# Design review: an antibody Fv against a Saprospiraceae HPt domain-containing protein

Target, an HPt domain-containing protein from Saprospiraceae (possibly a single domain of it): MEPSIDLTYIRRMAYMDDLLMVELLQNWVFDVNERIIFMEQAIQNNKSHHFFKIIHEIKTSFLIIGSGHGLKYCEFLMLNLSNGETLTHQDILKLKDIYTEIVQTIAIQKLNLKLI

Starting Fv, numbered sequentially along each chain: VH: EVQLQESGPSLVKPSQTLSLTCSVTGDSLTSNLWSWIRKFPGNKLEYMGYISSRRRTRYHPSLKSRISITRDTSKNQYYLQLNSVTTEDTATYYCAREYLEYWGQGTSVTVSS VL: DIVLTQSPATLSVTPGDSVSLSCRASQSVFVYLHWYQQKSHESPRLLIKYAKYLDSGIPSRFSGSGSGTDFTLSINSVETEDFGMYFCQQSMSRHPTFGGGTKLEIK

Co-folded model of the target and the binder:
């Protein structure tokens, strides 16, 4: 059974420094949230030319945080877009569910580091 | 034990620059994030900004054109500079470690002619 | 900015009563919501981190709940030392914000 995220890469980037670790994790949370909001706006405003790029950026973010589930879901969405499909609200809801689980895990990691 | 203490003027005239100092003991400025928060009359709290261990700063958008947060690691002090103050900047100013379990006592600043 | 709306503005209680204070966010802050107590002429004190985790040294009569946009701070059997202001604060956005506060006062 795969863990929901794998922080090995981020720990290496932080040189095992807890403060830098917290900063990197916090920036991940902010950046992905902004990407999801932009995607919601693109769907609502029928801006389908943005979809592939947004999903690719989110996929890269899942790769950085070590989310295999998120990575595979983004790959699924990108394959669908390449086949002429579009993004729906259901696709966004599932992406938000994956993001929410990761965000909760990150909060626990920050508590374990005794940082807020 | 981490302690923070604000110091600076209690009265500043409109259009002048407010300058405050936070003196930190029990921790190094290079090991945490260091913030300024203010409380207006009427109990409204505003997060003004911070300076990081790597000297990166982040400011509230409404203050971005007039605020500066700097530090001097040799003195273990960090500073707030707020330009072009108005009476709306009258508040109690707190320094705090970003994770907000350590706060200074607060210093009351009145902006008045 | 994410707006945090606290209610009620004032809550008058007798020591021994149990109370709940509300904080509502204008958009989801997930679990990135924290609670502070501030007594007269004192600095804020952190009570609860990440919606529900008590900070070190905080009495167990305090508890927090919620996620997303709707959060509650509960005090089971209010003590005389608990009177003062209570603020919520979000750390989900790059620009943290505070709620307007709830004053807990003696009836």

None of these binders has been made or assayed, so every structure and every effect on binding is a prediction.

## 1. VH R54I

Applied to the starting Fv, VH R54I is predicted to be neutral for binding. It replaces a long, positive side chain in CDR-H2 with a branched hydrophobic one. Neither version can be placed reliably on the target, so there are no contacts to compare. The starting design remains the parent sequence.

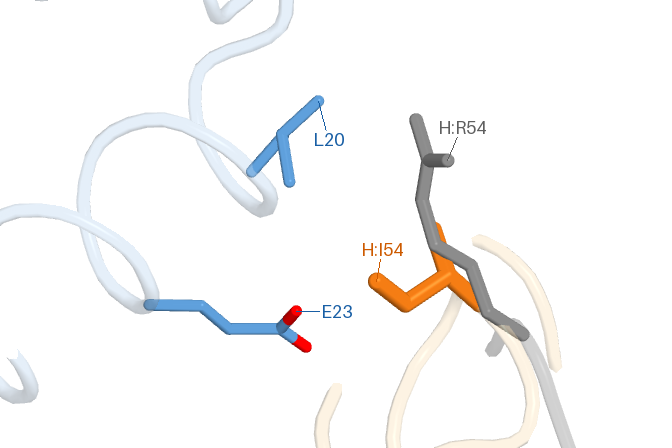
VH R54I near target L20 and E23, with the old side chain in gray, the new one in orange and target residues in blue. Here and below, any dashes link polar atoms that lie close in one sampled model; only those that persist from model to model count as bonds in the text.

## 2. VL S91D

The complex bearing VL S91D is likely looser than that of the parent sequence. A small hydroxyl group in CDR-L3 gives way to a negative charge, but with the binding mode uncertain before and after, the cause is unclear. The edit is dropped.

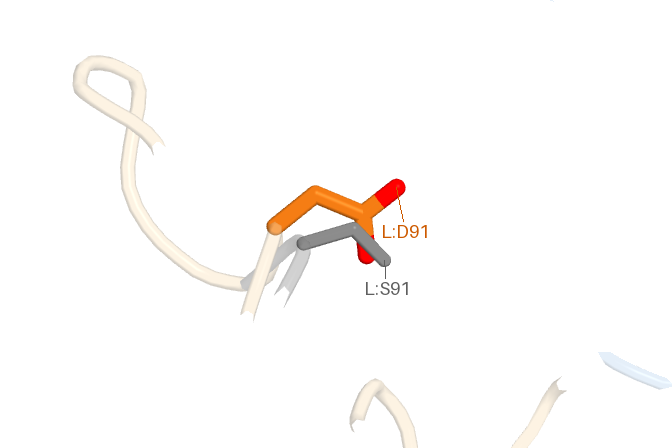
VL S91D, with no target residue near enough to be drawn.

## 3. VH E98G and VL F30A

Taken together, VH E98G and VL F30A appear to favor binding strongly in the prediction. The Fv now settles into a defined position, where VH G98 in CDR-H3 makes no lasting contact and VL A30 in CDR-L1 only grazes target V103.

Since both side chains shrink and neither adds much contact, the gain may come from removing obstructive bulk or an unfavorable charge. Neither edit can be credited separately, and both enter the parent sequence.

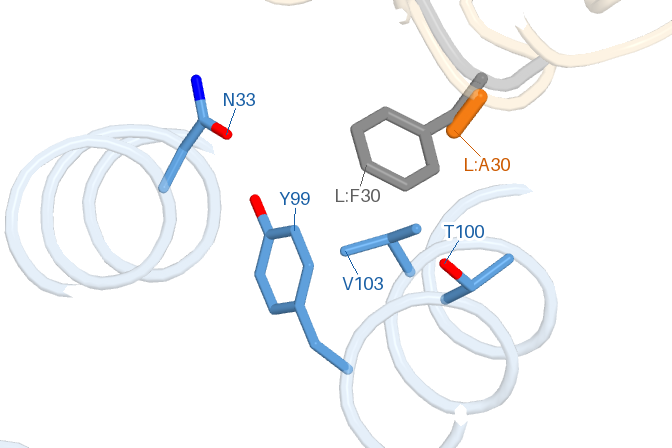
VL F30A beside target N33, Y99, T100 and V103.

## 4. VL Y50R

According to the model, VL Y50R likely diminishes binding greatly. In the parent sequence, this CDR-L2 tyrosine lies against target A107, L111 and I116 and hydrogen-bonds to target K110. The mutant loses its defined placement. Arginine probably covers that hydrophobic patch poorly, and it would bring a positive charge close to the lysine. VL Y50 stays.

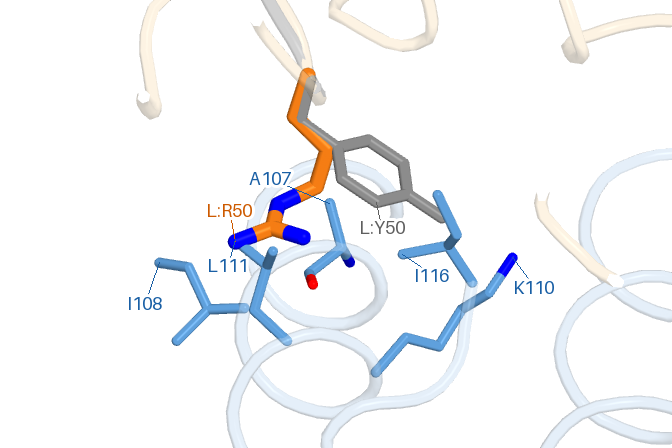
VL Y50R, overlaid on the parent's pose, with target A107, I108, K110, L111 and I116.

## 5. VH L100I

The predicted grip of the VH L100I mutant neither tightens nor loosens. Leucine at this CDR-H3 position only brushes target I116, and isoleucine makes no consistent contact. So marginal an interaction seems to cost little when lost. The parent sequence is unchanged.

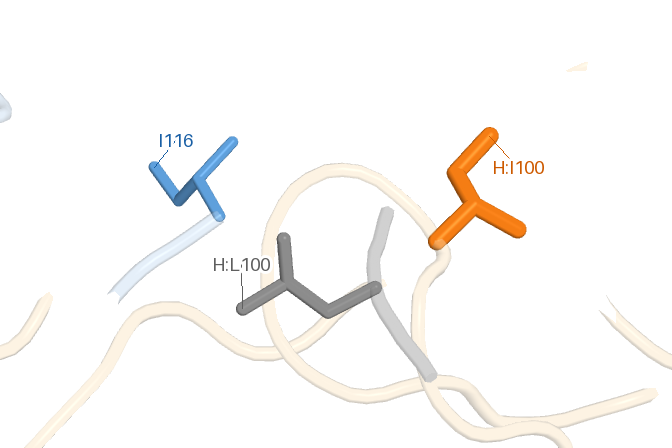
VH L100I near target I116.

## 6. VL S91N

In this binder, VL S91N is predicted to be detrimental to binding. Both residues hydrogen-bond to target Q26 through their backbone, so the contacts do not explain the loss. Aspartate also fares worse than serine here, which suggests that CDR-L3 prefers a small side chain at this position. Serine is retained.

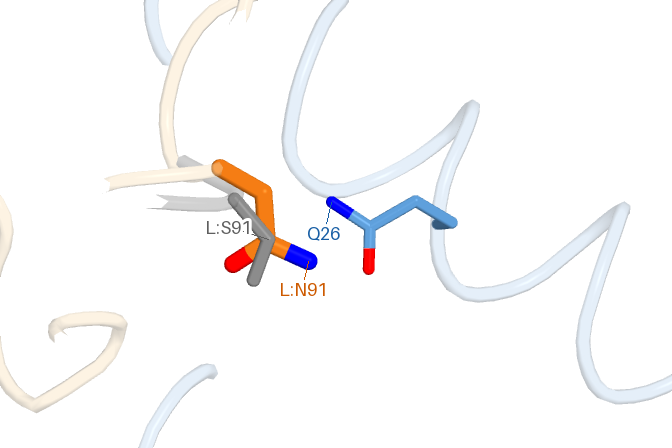
VL S91N beside target Q26.

## 7. VL Y53G

With VL Y53G, the modelled complex is likely far looser than with the parent sequence. This CDR-L2 tyrosine rests on target L111, and without it the Fv has no dependable binding mode. Glycine removes the ring that covers the leucine and may also make the loop more flexible. The edit is not kept.

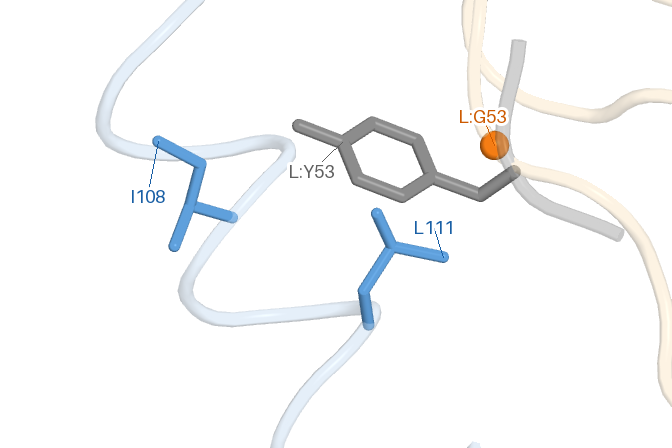
VL Y53G with target I108 and L111.

## 8. VH N32K

On its own, VH N32K appears to disfavor binding strongly in the model. The CDR-H1 asparagine makes only glancing contact with target L19 and L115, yet the lysine mutant cannot be positioned with confidence. Losing such light contacts hardly explains the effect. One possibility is that lysine's charged tip finds no partner near these leucines. The parent sequence stands.

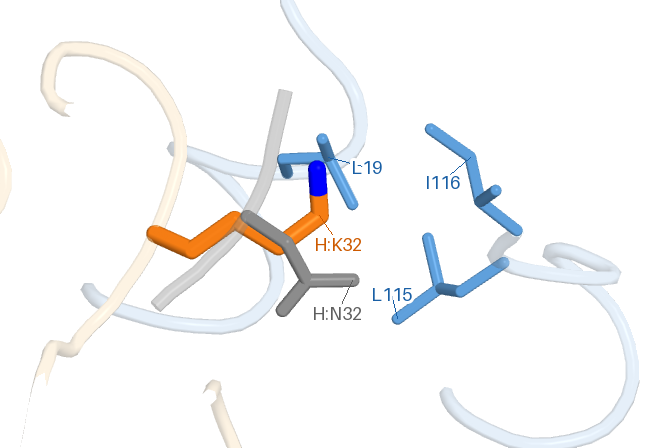
VH N32K near target L19, L115 and I116.

## 9. VH S31R

The model indicates that VH S31R likely weakens binding by a wide margin. Serine in CDR-H1 just reaches target L19, whereas arginine leaves the placement of the Fv unresolved. A long, charged side chain may be hard to accommodate at this spot beside the leucine. The edit is discarded.

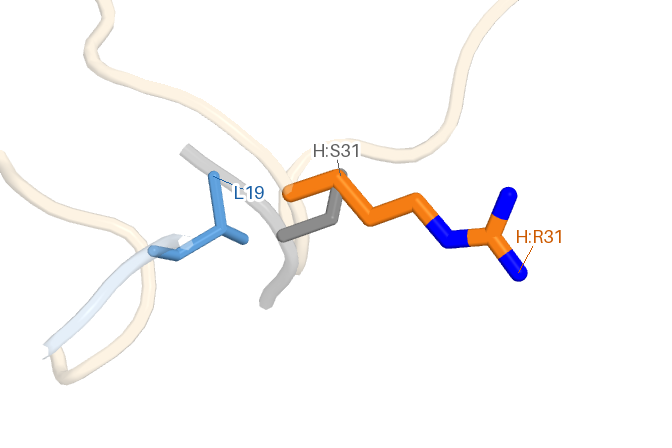
VH S31R beside target L19.

## 10. VL V31Y and VL S91N

The grip of the mutant carrying VL V31Y and VL S91N is predicted to loosen sharply. In the parent sequence, VL V31 in CDR-L1 sits against target Q104 and the backbone of VL S91 bonds to target Q26. The mutant has no trustworthy pose.

VL S91N is already unfavorable alone, but the larger loss here suggests that tyrosine adds a penalty, perhaps by crowding the target helix. Neither edit is kept.

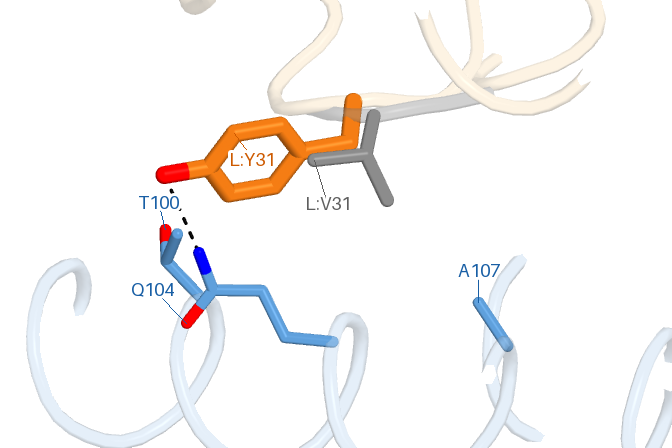
VL V31Y with target T100, Q104 and A107.

## 11. VL M92L

Applied to the parent sequence, VL M92L is predicted to be highly beneficial for binding. Methionine in CDR-L3 contacts target V29 and Y99, while leucine in this model contacts only V29, so added contact does not account for the gain. Leucine is similarly hydrophobic but has fewer rotatable bonds, and it may settle against the helices at a lower cost in flexibility. The edit is carried forward.

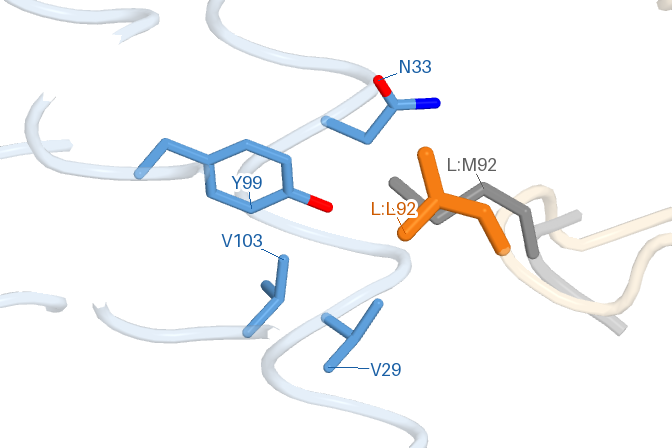
VL M92L among target V29, N33, Y99 and V103.

## 12. VH Y99W and VL L92E

The complex bearing VH Y99W and VL L92E is expected to be much looser than that of the parent sequence. Before the edits, VH Y99 in CDR-H3 leans on target I116 and VL L92 on target V29. Afterward, no clear binding mode emerges.

Glutamate would put a charge against a nonpolar surface, and tryptophan may be too large for its site. Either or both could be responsible, and both are dropped.

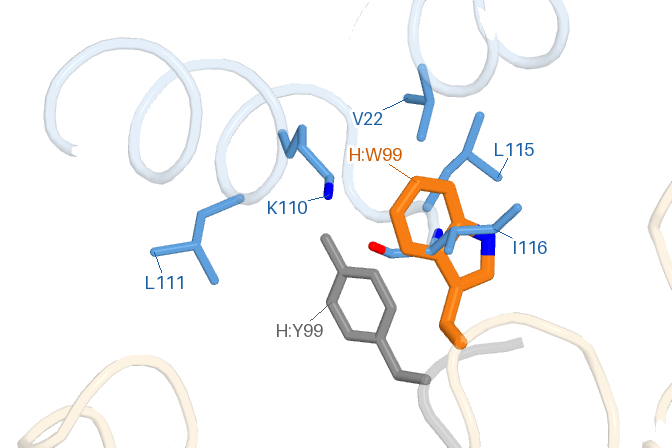
VH Y99W, overlaid on the parent's pose, with target V22, K110, L111, L115 and I116.

## 13. VL V31I

Taken alone, VL V31I appears binding-neutral in the prediction. Isoleucine preserves valine's contact with target Q104 and also reaches target A107. There seems to be room for an extra carbon, although the added contact brings no evident benefit. The parent sequence keeps valine.

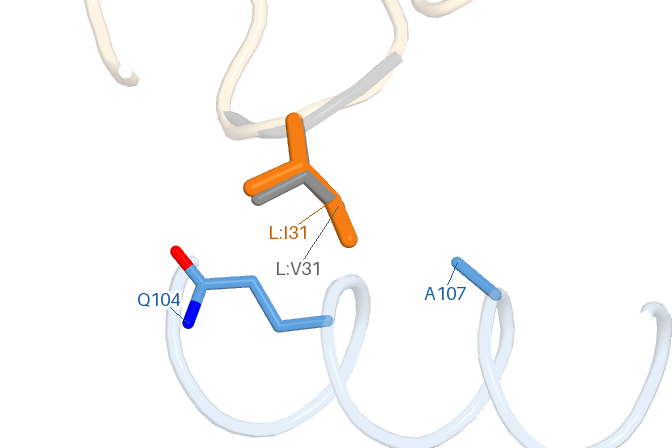
VL V31I beside target Q104 and A107.

## 14. VL P96L

From what the model says, VL P96L likely enhances binding. Proline at this CDR-L3 position has no persistent contact with the target, whereas leucine reaches the ring of target F30. Covering that aromatic side chain plausibly supplies the gain, though removing proline's backbone constraint could also help. The edit joins the parent sequence.

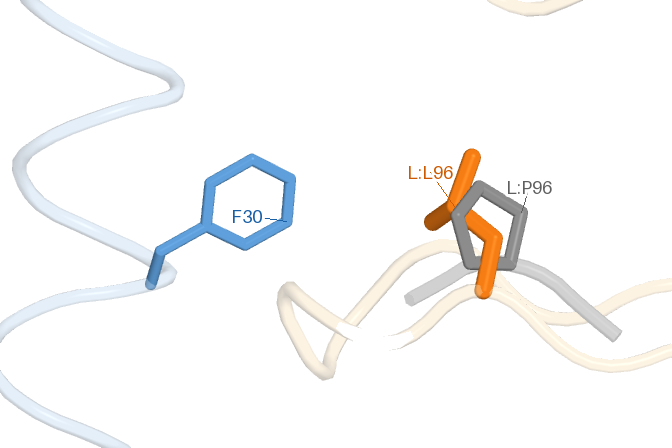
VL P96L beside target F30.

## 15. VL Y32W

The computed grip of the VL Y32W mutant loosens greatly. This CDR-L1 tyrosine nestles against target V29, V103 and A107 and hydrogen-bonds to the backbone of V103 and A107. With tryptophan, the Fv no longer finds a convincing position. The larger ring system lacks the hydroxyl and probably fits poorly between the target helices. VL Y32 stays.

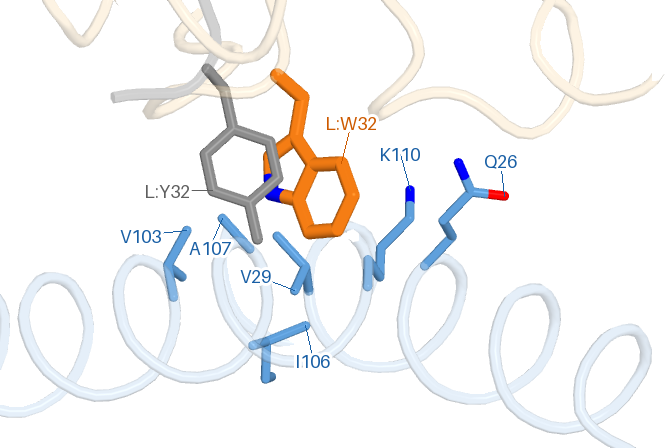
VL Y32W among target Q26, V29, V103, I106, A107 and K110.

## 16. VH N32R

In this binder, VH N32R is predicted to be beneficial for binding. Asparagine has no stable contact in the current parent sequence. Arginine lies along target L19 and hydrogen-bonds to the backbone of target L115, in the loop that ends the chain.

Positive charge alone is an unlikely explanation, given the large predicted loss with lysine. Arginine's longer reach and flat, hydrogen-bonding tip may matter, although the two edits are made in different parent sequences. VH N32R is carried forward.

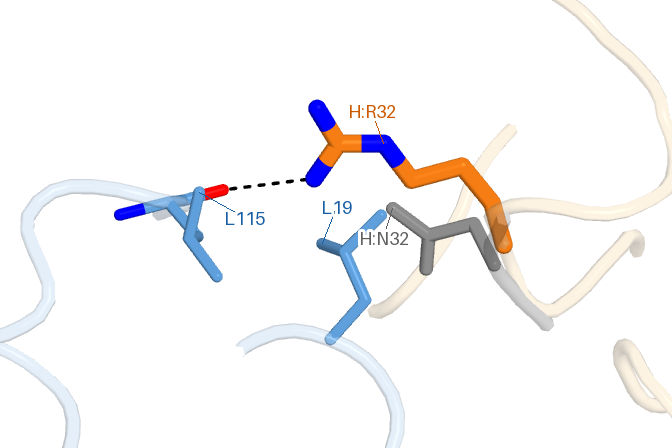
VH N32R with target L19 and L115.

## 17. VL Y53H

The modelled complex with VL Y53H is likely about as tight as with the parent sequence. Tyrosine now contacts target I108 and L111, and histidine retains only L111. Set beside the glycine mutant, this suggests that a ring over L111 matters more than reaching I108. Tyrosine remains in place.

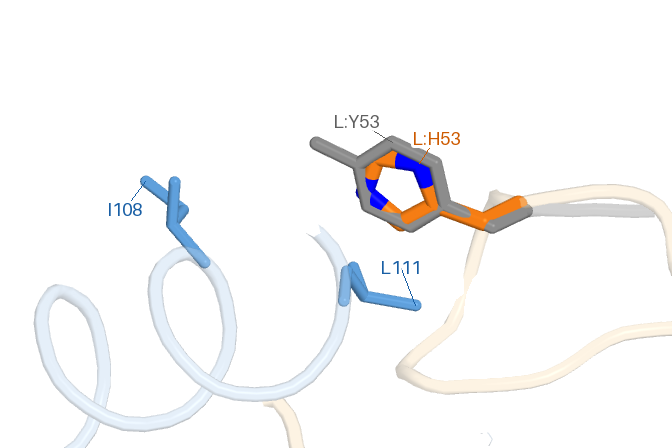
VL Y53H beside target I108 and L111.

## 18. VH T30S and VL L92I

Together, VH T30S and VL L92I appear binding-neutral in the model. Neither threonine nor serine at VH position 30, in CDR-H1, engages the target steadily. VL L92 now touches target V29, Y99 and V103, and isoleucine does the same, so this patch seems to accept either branched shape. Neither edit is adopted.

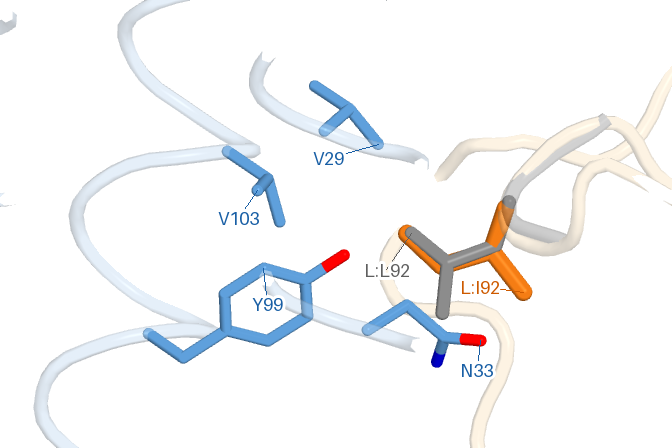
VL L92I among target V29, N33, Y99 and V103.

## The resulting design

The best design is mutant 16, which carries VH N32R and E98G with VL F30A, M92L and P96L. It is predicted to bind far better than the starting Fv, and its interface is modelled with confidence.

Final sequence: VH: EVQLQESGPSLVKPSQTLSLTCSVTGDSLTSRLWSWIRKFPGNKLEYMGYISSRRRTRYHPSLKSRISITRDTSKNQYYLQLNSVTTEDTATYYCARGYLEYWGQGTSVTVSS VL: DIVLTQSPATLSVTPGDSVSLSCRASQSVAVYLHWYQQKSHESPRLLIKYAKYLDSGIPSRFSGSGSGTDFTLSINSVETEDFGMYFCQQSLSRHLTFGGGTKLEIK

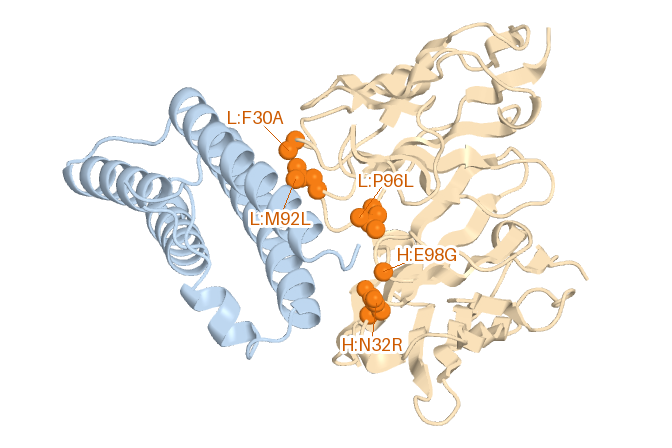
The whole final complex, with the target in pale blue, the binder in pale orange and side chains that differ from the start as orange spheres.

## What this target wants from a binder

The predictions favor aromatic and branched hydrophobic side chains against the target's helices, supplied mostly by VL. Tyrosine suits VL positions 32 and 50, where it combines packing with hydrogen bonding: VL Y32 meets target V29, V103 and A107, while VL Y50 covers target A107, L111 and I116 and bonds to K110. VL position 53 appears to need a ring over target L111, with tyrosine or histidine serving. In CDR-L3, the models favor leucine at position 92, with isoleucine apparently tolerated, and leucine at position 96 against target F30.

Polar contacts accompany this packing. Arginine is favored at VH position 32, where it spans target L19 and the backbone of L115. In the final model, VL R94 rests on target F30 and forms salt bridges with target D31 and E34, VH S53 bonds to target E23, and VH Y99 lies against target Q26. Framework residue VL K49 contacts target L111 and the backbone of I116. No mutant isolates the contribution of VL R94, VL K49, VH S53 or VH Y99.

Elsewhere the predictions favor compact residues: VH G98 and VL A30 as a pair, serine at VL position 91, and valine or isoleucine at VL position 31. They argue against tryptophan at VL position 32, glycine at VL position 53, and charges placed beside hydrophobic target residues without a polar partner, a plausible common fault in VL Y50R, VH S31R and VH N32K.